Interviewer: The target is a WWE domain-containing protein from Adineta ricciae, possibly just one domain of it: MTSCFALYKNTHSLKRKKEERNFFFSKTQWQTKTNAVPDWKPYDSSDNNKIEQAFKAGKNKADLANHAIHLKERMQVHKADFNKQRPVKREVKT

The starting binder is an antibody Fv: VH: EVQLQESGTELVKPGASVKISCKASGYTFTNHDMHWVKQRPEQGLEWIGYIYPGNGETKYNEKFKVKATLTADQSSSTAYMQLNSLTSEDSAVYFCKRTPDLFTGIEYWGQGTTLTVSS VL: DIELTQSPSSLSASLGGKVTITCKASQDIENELGWYQHKPGKGPRLLIHYASTLVPGIPSRFRGSGSGRDYSFSISNLEGGDIATYYCLQYYSLDTFGGGTKLEIK

Modelled complex:
């Protein structure tokens, strides 16, 4: 009983630390430019996390399902048609 | 035409600081990373870091994180590198470089700034 | 940090000959590797990017190959203008130059 109770509390503390770390990272939103002027469309949370993780690691690109994000050029490129390019931007909200 | 013009040759004393400039023209300054590279005859080329002038974000080679500070002034389209606490090991040619065009690989380099640190 | 081991550190070859330089990465870099030519008094010049793609305007006697961790660069039909130091660069995660190869032509 004491061993199980201690494991439960320890697991709960680790989950809280992870959630707090994720909260600080969630203040960054990547967006891509649309055809509508001057619209920028935010990436969904899954793609946003992939892009931000690659950016923080200093990667040259982030791979999404149908697009590559060229982080040094700040450009989304469609994997099936390299002429389909859209600017991206990184916004930090405080 | 894309051009990068660096500041001129610098002769400085140990312990001083220096600020090297790189003035860009012929493209949208805020849309491309600006990189800095150190060149010494015996040690070859070393990447220092980059700045994205659009928002001031930087990344550094860990070796240079304390030595170098990268900044940019959007109004003058000029990137800067400050080098602190100079020693003879900082005597080198320093290049600014704009990221290549996507897929073509065409790059643009400054002419280099020769820094000599001597007593 | 990704390391690049470039070999050899120096080469001597004849006009019209061929040389090969290798670059080994400490991890898979997914062909995100470039080859530079550097001559004294000039800025470095990118010859090849994505391991094997020739930059526009570079002669086809310059060639790159490889994948994963292992990359090669060759110059055929050597000319006097090829006297330079050559570097690989990885740009997969941050940037790292190889140690360089000084090319002399006799």
């Amino acid at each position: 009983m004491t061993s199980c109770f201690a494991l439960y509390k320890n697991t709960h503390s680790l989950k809280r630390k992870k959630e707090e770390r994720n909260f600080f990272f969630s203040k960054t939103q990547w967006q891509t430019k649309t055809n509508a002027v001057p619209d920028w469309k935010p990436y969904d949370s899954s793609d946003n996390n992939k892009i931000e993780q690659a950016f923080k690691a200093g990667k040259n690109k982030a791979d999404l399902a149908n697009h590559a994000i060229h982080l040094k050029e700040r450009m989304q490129v469609h994997k099936a048609d390299f002429n389909k390019q859209r600017p991206v931007k990184r916004e930090v909200k405080t | 035409e894309v051009q990068l013009q660096e500041s001129g040759t610098e002769l400085v004393k140990p312990g001083a600081s220096v600020k090297i400039s790189c003035k860009a023209s012929g493209y949208t300054f805020t849309n491309h990373d600006m990189h800095w590279v150190k060149q010494r005859p015996e040690q070859g080329l070393e990447w220092i870091g980059y700045i994205y002038p659009g928002n001031g974000e930087t990344k550094y080679n860990e070796k240079f994180k304390v030595k170098a500070t990268l900044t940019a002034d959007q109004s003058s389209s000029t990137a800067y590198m400050q080098l602190n606490s100079l020693t003879s090991e900082d005597s080198a040619v320093y290049f600014c470089k704009r990221t290549p065009d996507l897929f073509t690989g065409i790059e643009y380099w400054g002419q280099g700034t020769t820094l000599t640190v001597s007593s | 940090d990704i390391e690049l081991t470039q070999s050899p550190s120096s080469l001597s070859a004849s006009l019209g000959g061929k040389v090969t330089i290798t670059c080994k990465a400490s991890q898979d870099i997914e062909n995100e590797l470039g080859w530079y030519q550097h001559k004294p008094g000039k800025g470095p010049r990118l010859l090849i990017h994505y391991a094997s793609t020739l930059v526009p305007g570079i002669p086809s006697r310059f060639r790159g190959s490889g994948s994963g961790r292992d990359y090669s660069f060759s110059i055929s039909n050597l000319e006097g203008g090829d006297i330079a130091t050559y570097y690989c660069l990885q740009y997969y995660s941050l940037d790292t130059f190889g140690g360089g190869t000084k090319l002399e032509i006799k």

Where do they meet?

Designer: On a lysine- and arginine-rich face of the target, covering Phe55 to Lys61, His70 to Met75, and nearby residues such as Phe82 and Arg90. Numbering runs sequentially along each chain, without an antibody scheme. All structures and changes in binding here are predictions, not measurements.

Interviewer: The starting design is our first incumbent, the best so far. What about heavy Tyr52 to Gln?

Designer: This CDR-H2 tyrosine lies against the target's Arg74. Predicted binding is sharply reduced, and the mutant has no reliable pose. An aromatic face suits arginine's flat, charged end, and glutamine probably cannot replace it.

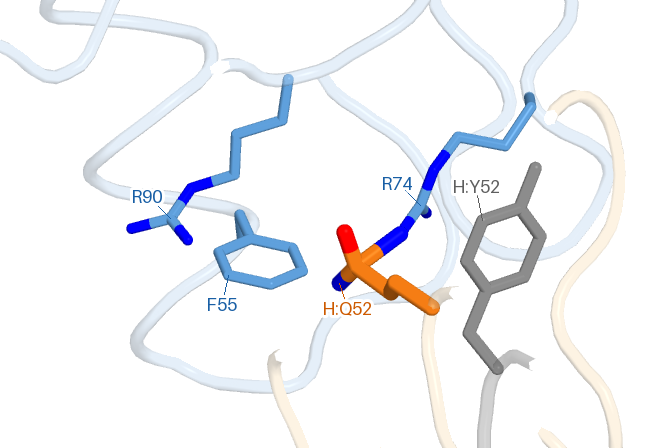
Heavy Tyr52 to Gln near Phe55, Arg74 and Arg90, with the old side chain gray, the new one orange and target residues blue. Only one of the repeated predictions is pictured each time, with dashes for its possible hydrogen bonds; the text counts only contacts that most of the models share.

Interviewer: And heavy Tyr52 to Trp?

Designer: That puts a larger ring in place of the one on Arg74. It comes out behind in the prediction. Tryptophan keeps that contact and reaches the target's Lys89, so aromatic character may help while the bulkier shape fits less well.

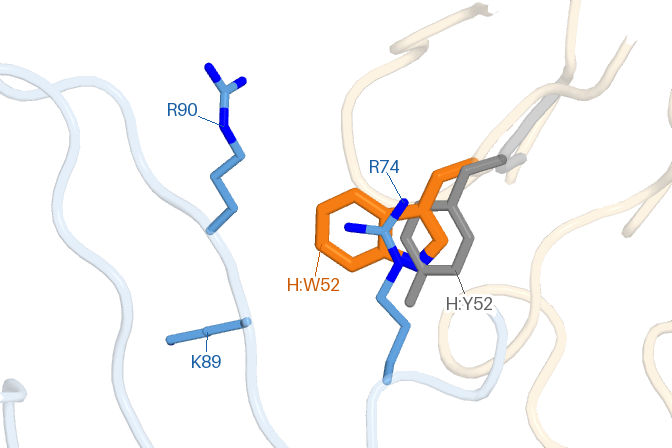
Heavy Tyr52 to Trp, with the target's Arg74, Lys89 and Arg90.

Interviewer: What does heavy Tyr50 to Leu do?

Designer: Tyr50, also in CDR-H2, only grazes the target's Phe55. The mutation is computed to be highly unfavorable, leaving the pose uncertain. So light a contact hardly explains that; the ring may support neighboring binder residues.

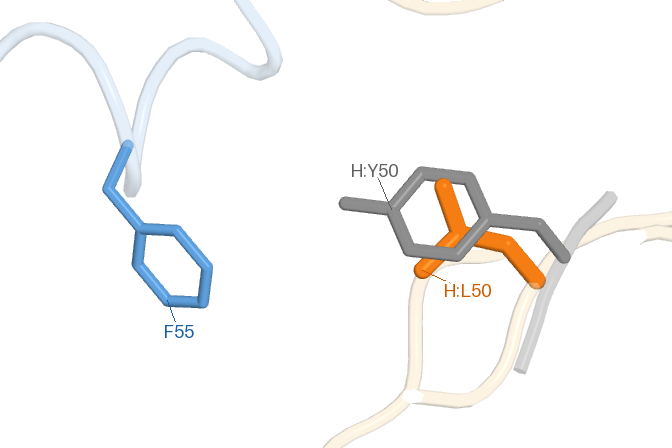
Heavy Tyr50 to Leu beside the target's Phe55.

Interviewer: How about heavy Asp33 to Arg?

Designer: This CDR-H1 aspartate sits just within reach of the target's Lys72 and Arg74. Predicted affinity decreases steeply, and no dependable pose emerges. A long positive side chain is probably repelled by those positive neighbors.

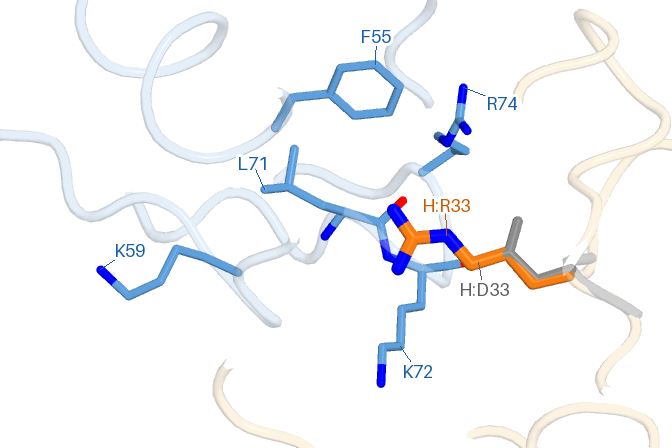
Heavy Asp33 to Arg, overlaid on the incumbent's pose near the target's Lys72 and Arg74.

Interviewer: And light Glu32 to Thr?

Designer: Glu32, in CDR-L1, rests against the target's Asn60. The change is predicted to be very harmful, with the binder's placement in doubt. Threonine is shorter and neutral, so it may lose both the reach to Asn60 and an attraction to the adjacent Lys61.

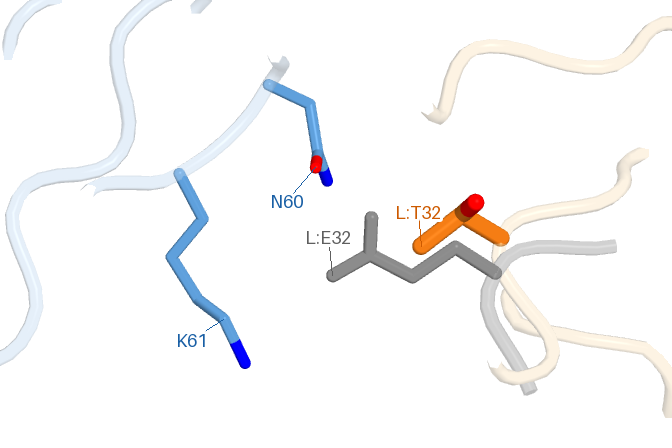
Light Glu32 to Thr, with the target's Asn60 and Lys61.

Interviewer: What happens with light Tyr91 to Phe?

Designer: This CDR-L3 ring also leans on Asn60. Predicted binding is improved, making this mutant the incumbent. Phenylalanine keeps the packing, and light Tyr50 gains a hydrogen bond to Asn60. Removing the hydroxyl may let the surrounding side chains settle more comfortably.

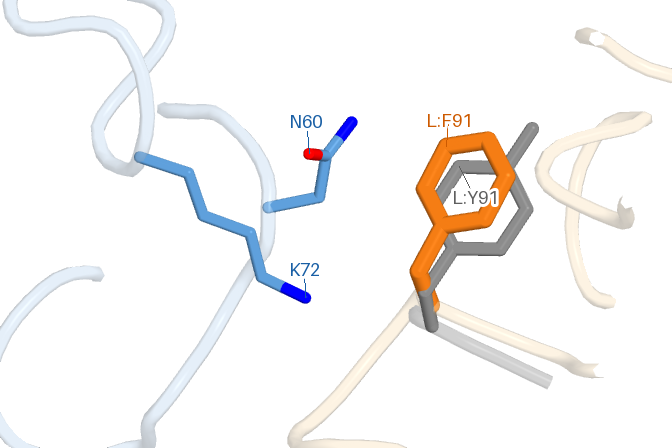
Light Tyr91 to Phe near the target's Asn60 and Lys72.

Interviewer: Then light Tyr50 to Ser?

Designer: That is the CDR-L2 tyrosine now bonded to Asn60. The mutant falls far behind in the prediction. Serine makes no lasting target contact, although heavy Phe103 picks up the target's Gln85. Its hydroxyl is presumably on too short a side chain to reach Asn60.

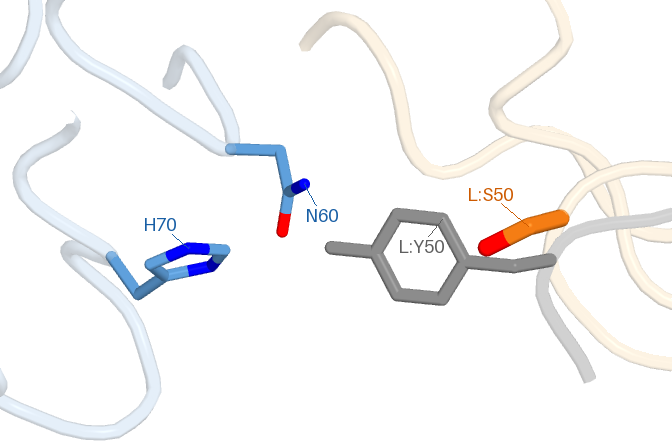
Light Tyr50 to Ser, with the target's Asn60 and His70.

Interviewer: What about heavy Thr99 to Met?

Designer: Thr99, in CDR-H3, sits against the target's Lys72. Predicted affinity decreases. Methionine still packs there, and light Phe91 gains a backbone hydrogen bond to Lys72, so the contacts don't explain the loss. A nonpolar side chain may be ill-suited to these charged surroundings.

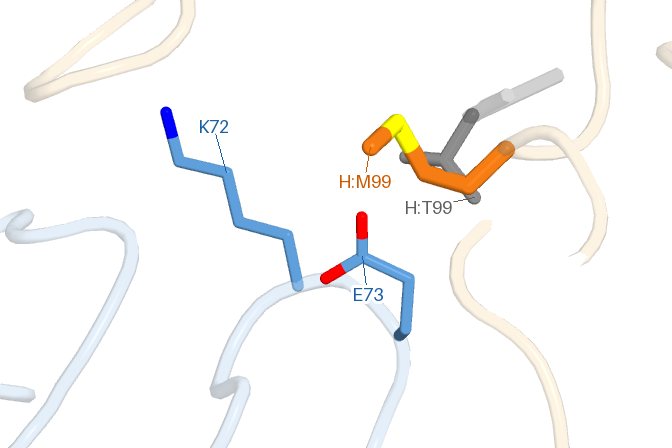
Heavy Thr99 to Met beside the target's Lys72 and Glu73.

Interviewer: Suppose we combine heavy Phe103 to Glu with light Ser93 to Pro.

Designer: Phe103, in CDR-H3, covers the target's His70, Val77 and Phe82, while Ser93, in CDR-L3, hydrogen-bonds to the backbone of its Ala57. The pair is computed to be strongly unfavorable and yields no trustworthy pose. Glutamate brings charge to a largely nonpolar patch, and proline could distort CDR-L3. Either or both could be responsible.

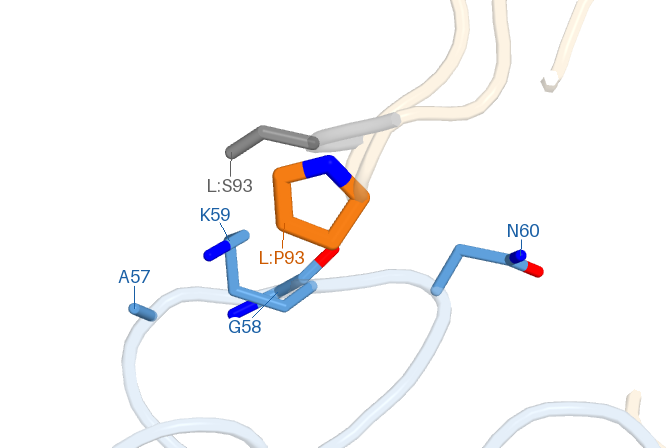
Light Ser93 to Pro, overlaid on the incumbent's pose beside target residues Ala57 to Asn60.

Interviewer: And heavy Asp33 to Glu?

Designer: In the incumbent, Asp33 forms a salt bridge with Arg74. This mutant comes out ahead in the prediction and takes over. Glutamate retains the bridge and packs against both Lys72 and Arg74. The extra methylene probably gives the same charge a better reach.

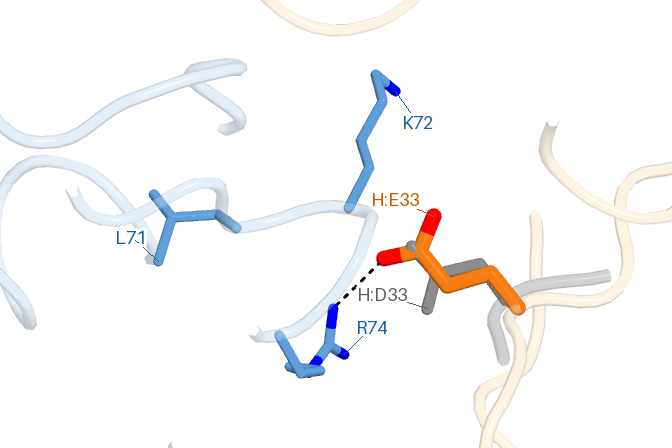
Heavy Asp33 to Glu, with the target's Leu71, Lys72 and Arg74.

Interviewer: What about heavy Lys59 to Glu together with heavy Phe103 to Met?

Designer: Lys59, in CDR-H2, hydrogen-bonds to the target's Phe55 backbone and touches Gly58; Phe103 covers His70, Val77 and Phe82. Predicted binding is greatly reduced. Glu59 finds no stable partner, and Met103 keeps only Phe82. Glutamate cannot donate lysine's hydrogen bond and methionine lacks the broad ring, but their effects can't be separated.

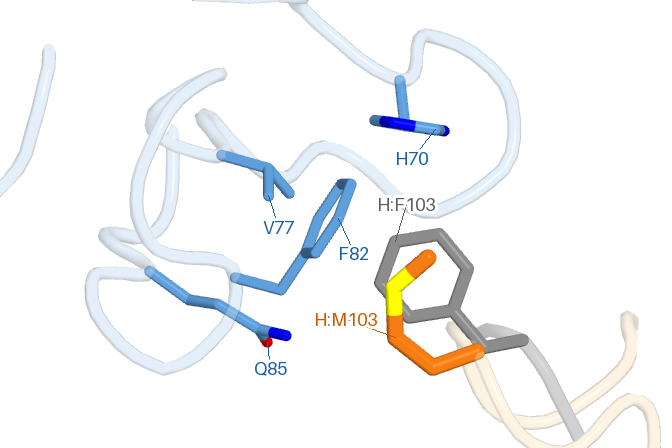
Heavy Phe103 to Met, with the target's His70, Val77, Phe82 and Gln85.

Interviewer: How does light Tyr50 to Trp fare?

Designer: It replaces the tyrosine bonded to Asn60, and is predicted to be harmful. Tryptophan packs on the target's His70 instead, and light Glu32 loses a salt bridge with Lys61. Taken with serine, this suggests that tyrosine's combination of length and hydroxyl matters.

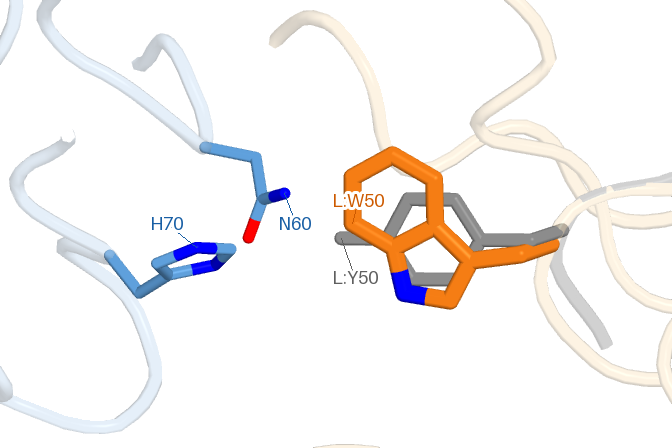
Light Tyr50 to Trp near the target's Asn60 and His70.

Interviewer: And heavy Glu33 to Trp?

Designer: Glu33 lies against Lys72 and bridges to Arg74. Predicted affinity drops a long way. Tryptophan packs on Phe55 and Lys72, heavy Tyr50 meets Lys72, and light Glu30 pairs with Lys61, but the bridge to Arg74 disappears and light Leu94 loses its packing on Gly58. Bulk seems a poor substitute for negative charge here.

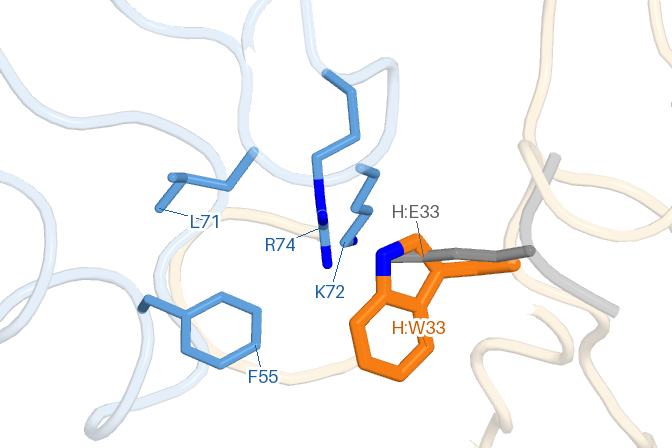
Heavy Glu33 to Trp among the target's Phe55, Leu71, Lys72 and Arg74.

Interviewer: What of heavy Tyr50 to Phe?

Designer: The tyrosine now brushes Phe55 and Arg74. Predicted binding is essentially unchanged, so the incumbent stays. Phenylalanine still skims Arg74. Given the leucine result, the ring appears to matter much more than the hydroxyl.

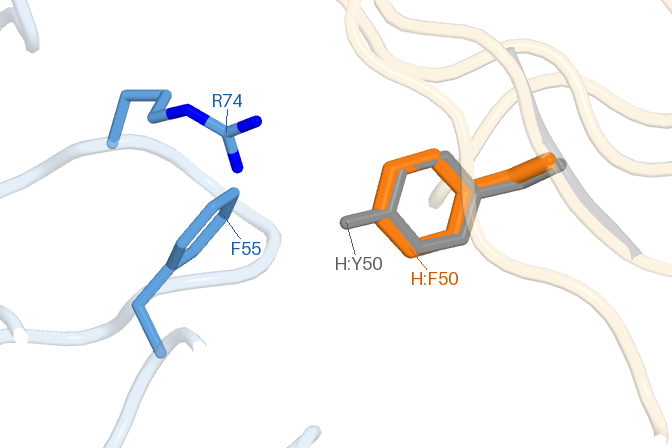
Heavy Tyr50 to Phe, with the target's Phe55 and Arg74.

Interviewer: And light Ser93 to Ala?

Designer: Serine supplies the hydrogen bond to the Ala57 backbone. The mutation is predicted to be harmless, though no gain, and is not kept. Alanine makes only glancing contact with the target's Gly58, Lys59 and Lys72, so that bond probably contributes little.

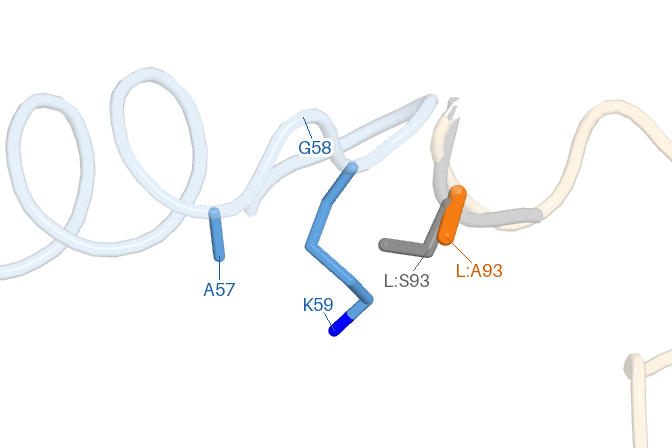
Light Ser93 to Ala beside the target's Ala57, Gly58 and Lys59.

Interviewer: What about heavy Glu57 to Asp with heavy Thr99 to Gln?

Designer: Glu57, in CDR-H2, packs on Phe55 and forms salt bridges with Arg74 and Arg90. Thr99 by now only brushes Lys72. The pair is computed to be favorable and becomes the incumbent. Asp57 gives up Arg74 but packs on Phe55 and Arg90, still bridging to the latter. Gln99 lies along Lys72 and hydrogen-bonds to the target's Glu73. Heavy Asn55 gains a hydrogen bond to the Arg90 backbone, while heavy Phe103 slips off Val77. Glutamine's polar tip may supply what methionine lacked, but neither mutation can be credited alone.

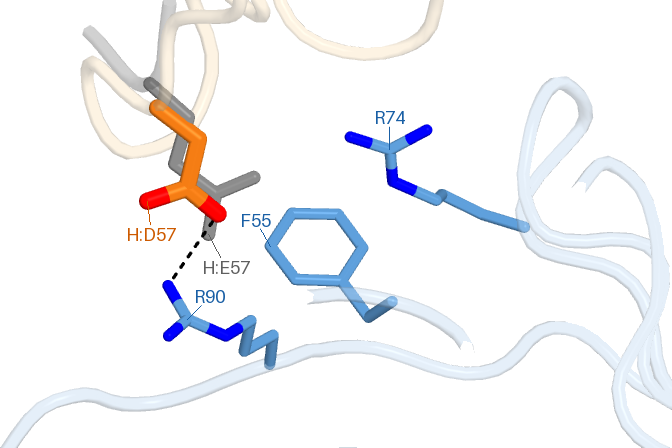
Heavy Glu57 to Asp, with the target's Phe55, Arg74 and Arg90.

Interviewer: How about heavy Tyr52 to Met plus light Tyr92 to Asn?

Designer: Tyr52 rests on Arg74. Tyr92, in CDR-L3, packs on the target's Lys59 and shares a backbone-to-backbone hydrogen bond with Asn60. The mutant lands far behind in the prediction, without a convincing pose. Both mutations remove a ring from a basic side chain. The earlier Tyr52 mutants make that position a suspect, but Tyr92's share is unknown.

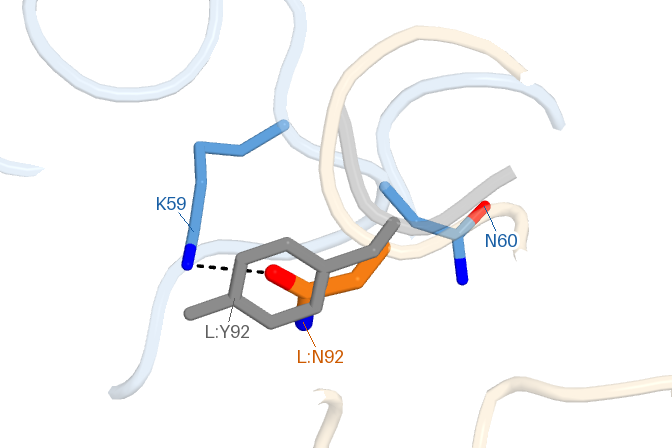
Light Tyr92 to Asn near the target's Lys59 and Asn60.

Interviewer: And heavy Glu33 to Trp with heavy His35 to Glu?

Designer: Glu33 contacts Lys72 and bridges to Arg74, while nearby His35 just reaches Lys72. Predicted binding is heavily reduced. Trp33 packs on Phe55 and Lys72 and hydrogen-bonds to the backbone of Leu71 and Lys72, and Glu35 forms a salt bridge with Lys72. Elsewhere on the heavy chain, Tyr50 gains Asn60 and Lys72 and Asp57 gains Arg74, but Asn55 loses its bond to Arg90, Asp57 its packing there, and Lys59 its contact with Lys56. The new acid apparently cannot offset a tryptophan that was already unfavorable alone.

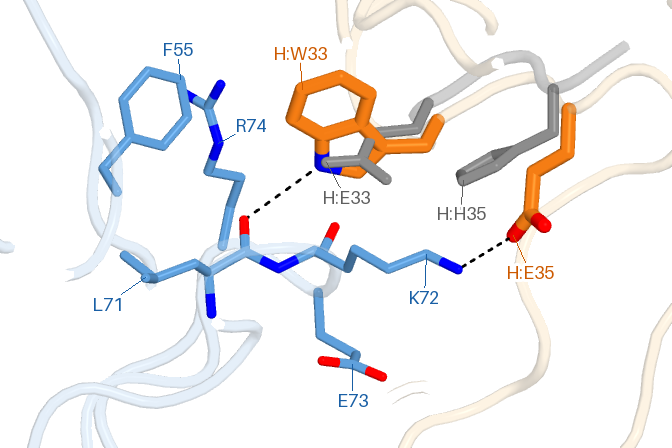
Heavy Glu33 to Trp and heavy His35 to Glu, with the target's Phe55 and Leu71 to Arg74.

Interviewer: Which design is best overall?

Designer: The one carrying light Tyr91 to Phe, heavy Asp33 to Glu, heavy Glu57 to Asp and heavy Thr99 to Gln. Its predicted binding is much improved over the start, and its interface is modelled with confidence.

Its sequence is: VH: EVQLQESGTELVKPGASVKISCKASGYTFTNHEMHWVKQRPEQGLEWIGYIYPGNGDTKYNEKFKVKATLTADQSSSTAYMQLNSLTSEDSAVYFCKRQPDLFTGIEYWGQGTTLTVSS VL: DIELTQSPSSLSASLGGKVTITCKASQDIENELGWYQHKPGKGPRLLIHYASTLVPGIPSRFRGSGSGRDYSFSISNLEGGDIATYYCLQFYSLDTFGGGTKLEIK

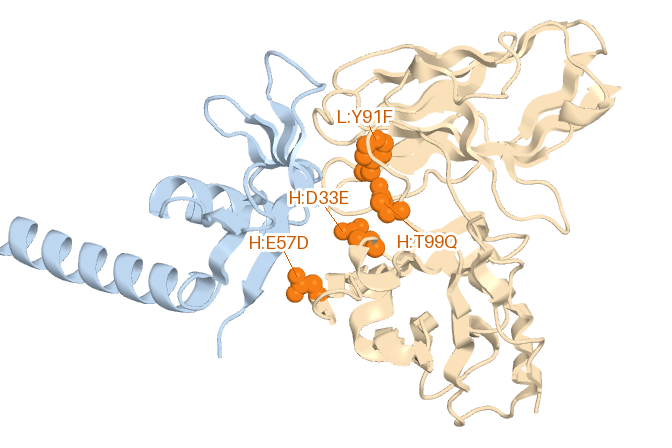
The final complex, with the target pale blue, the binder pale orange and side chains that differ from the start as orange spheres.

Interviewer: So what does this target want from a binder?

Designer: The predictions favor acids and aromatic rings facing its basic residues. Around Lys72 and Arg74, that means glutamate at heavy 33, tyrosine at heavy 52 and either tyrosine or phenylalanine at heavy 50. Aspartate at heavy 57, facing Arg90, and glutamine at heavy 99, facing Glu73, are favored as a pair. Around Asn60, the preference is for glutamate at light 32, tyrosine at light 50 and phenylalanine at light 91.

Heavy Phe103 on the nonpolar patch, heavy Lys59 and light Tyr92 look worth keeping, though each changed only alongside another mutation. Heavy Leu102, light Leu94 and light Asp95 also contact the target but are untested, and light 93 tolerates alanine.

The predictions argue against arginine or tryptophan at heavy 33, methionine at heavy 99, shortening light 32 or light 50, removing the rings at heavy 50 or 52, and enlarging heavy 52 or light 50 to tryptophan. Added contacts often accompany weaker predicted binding, so matching charge and reach appears to count for more than bulk.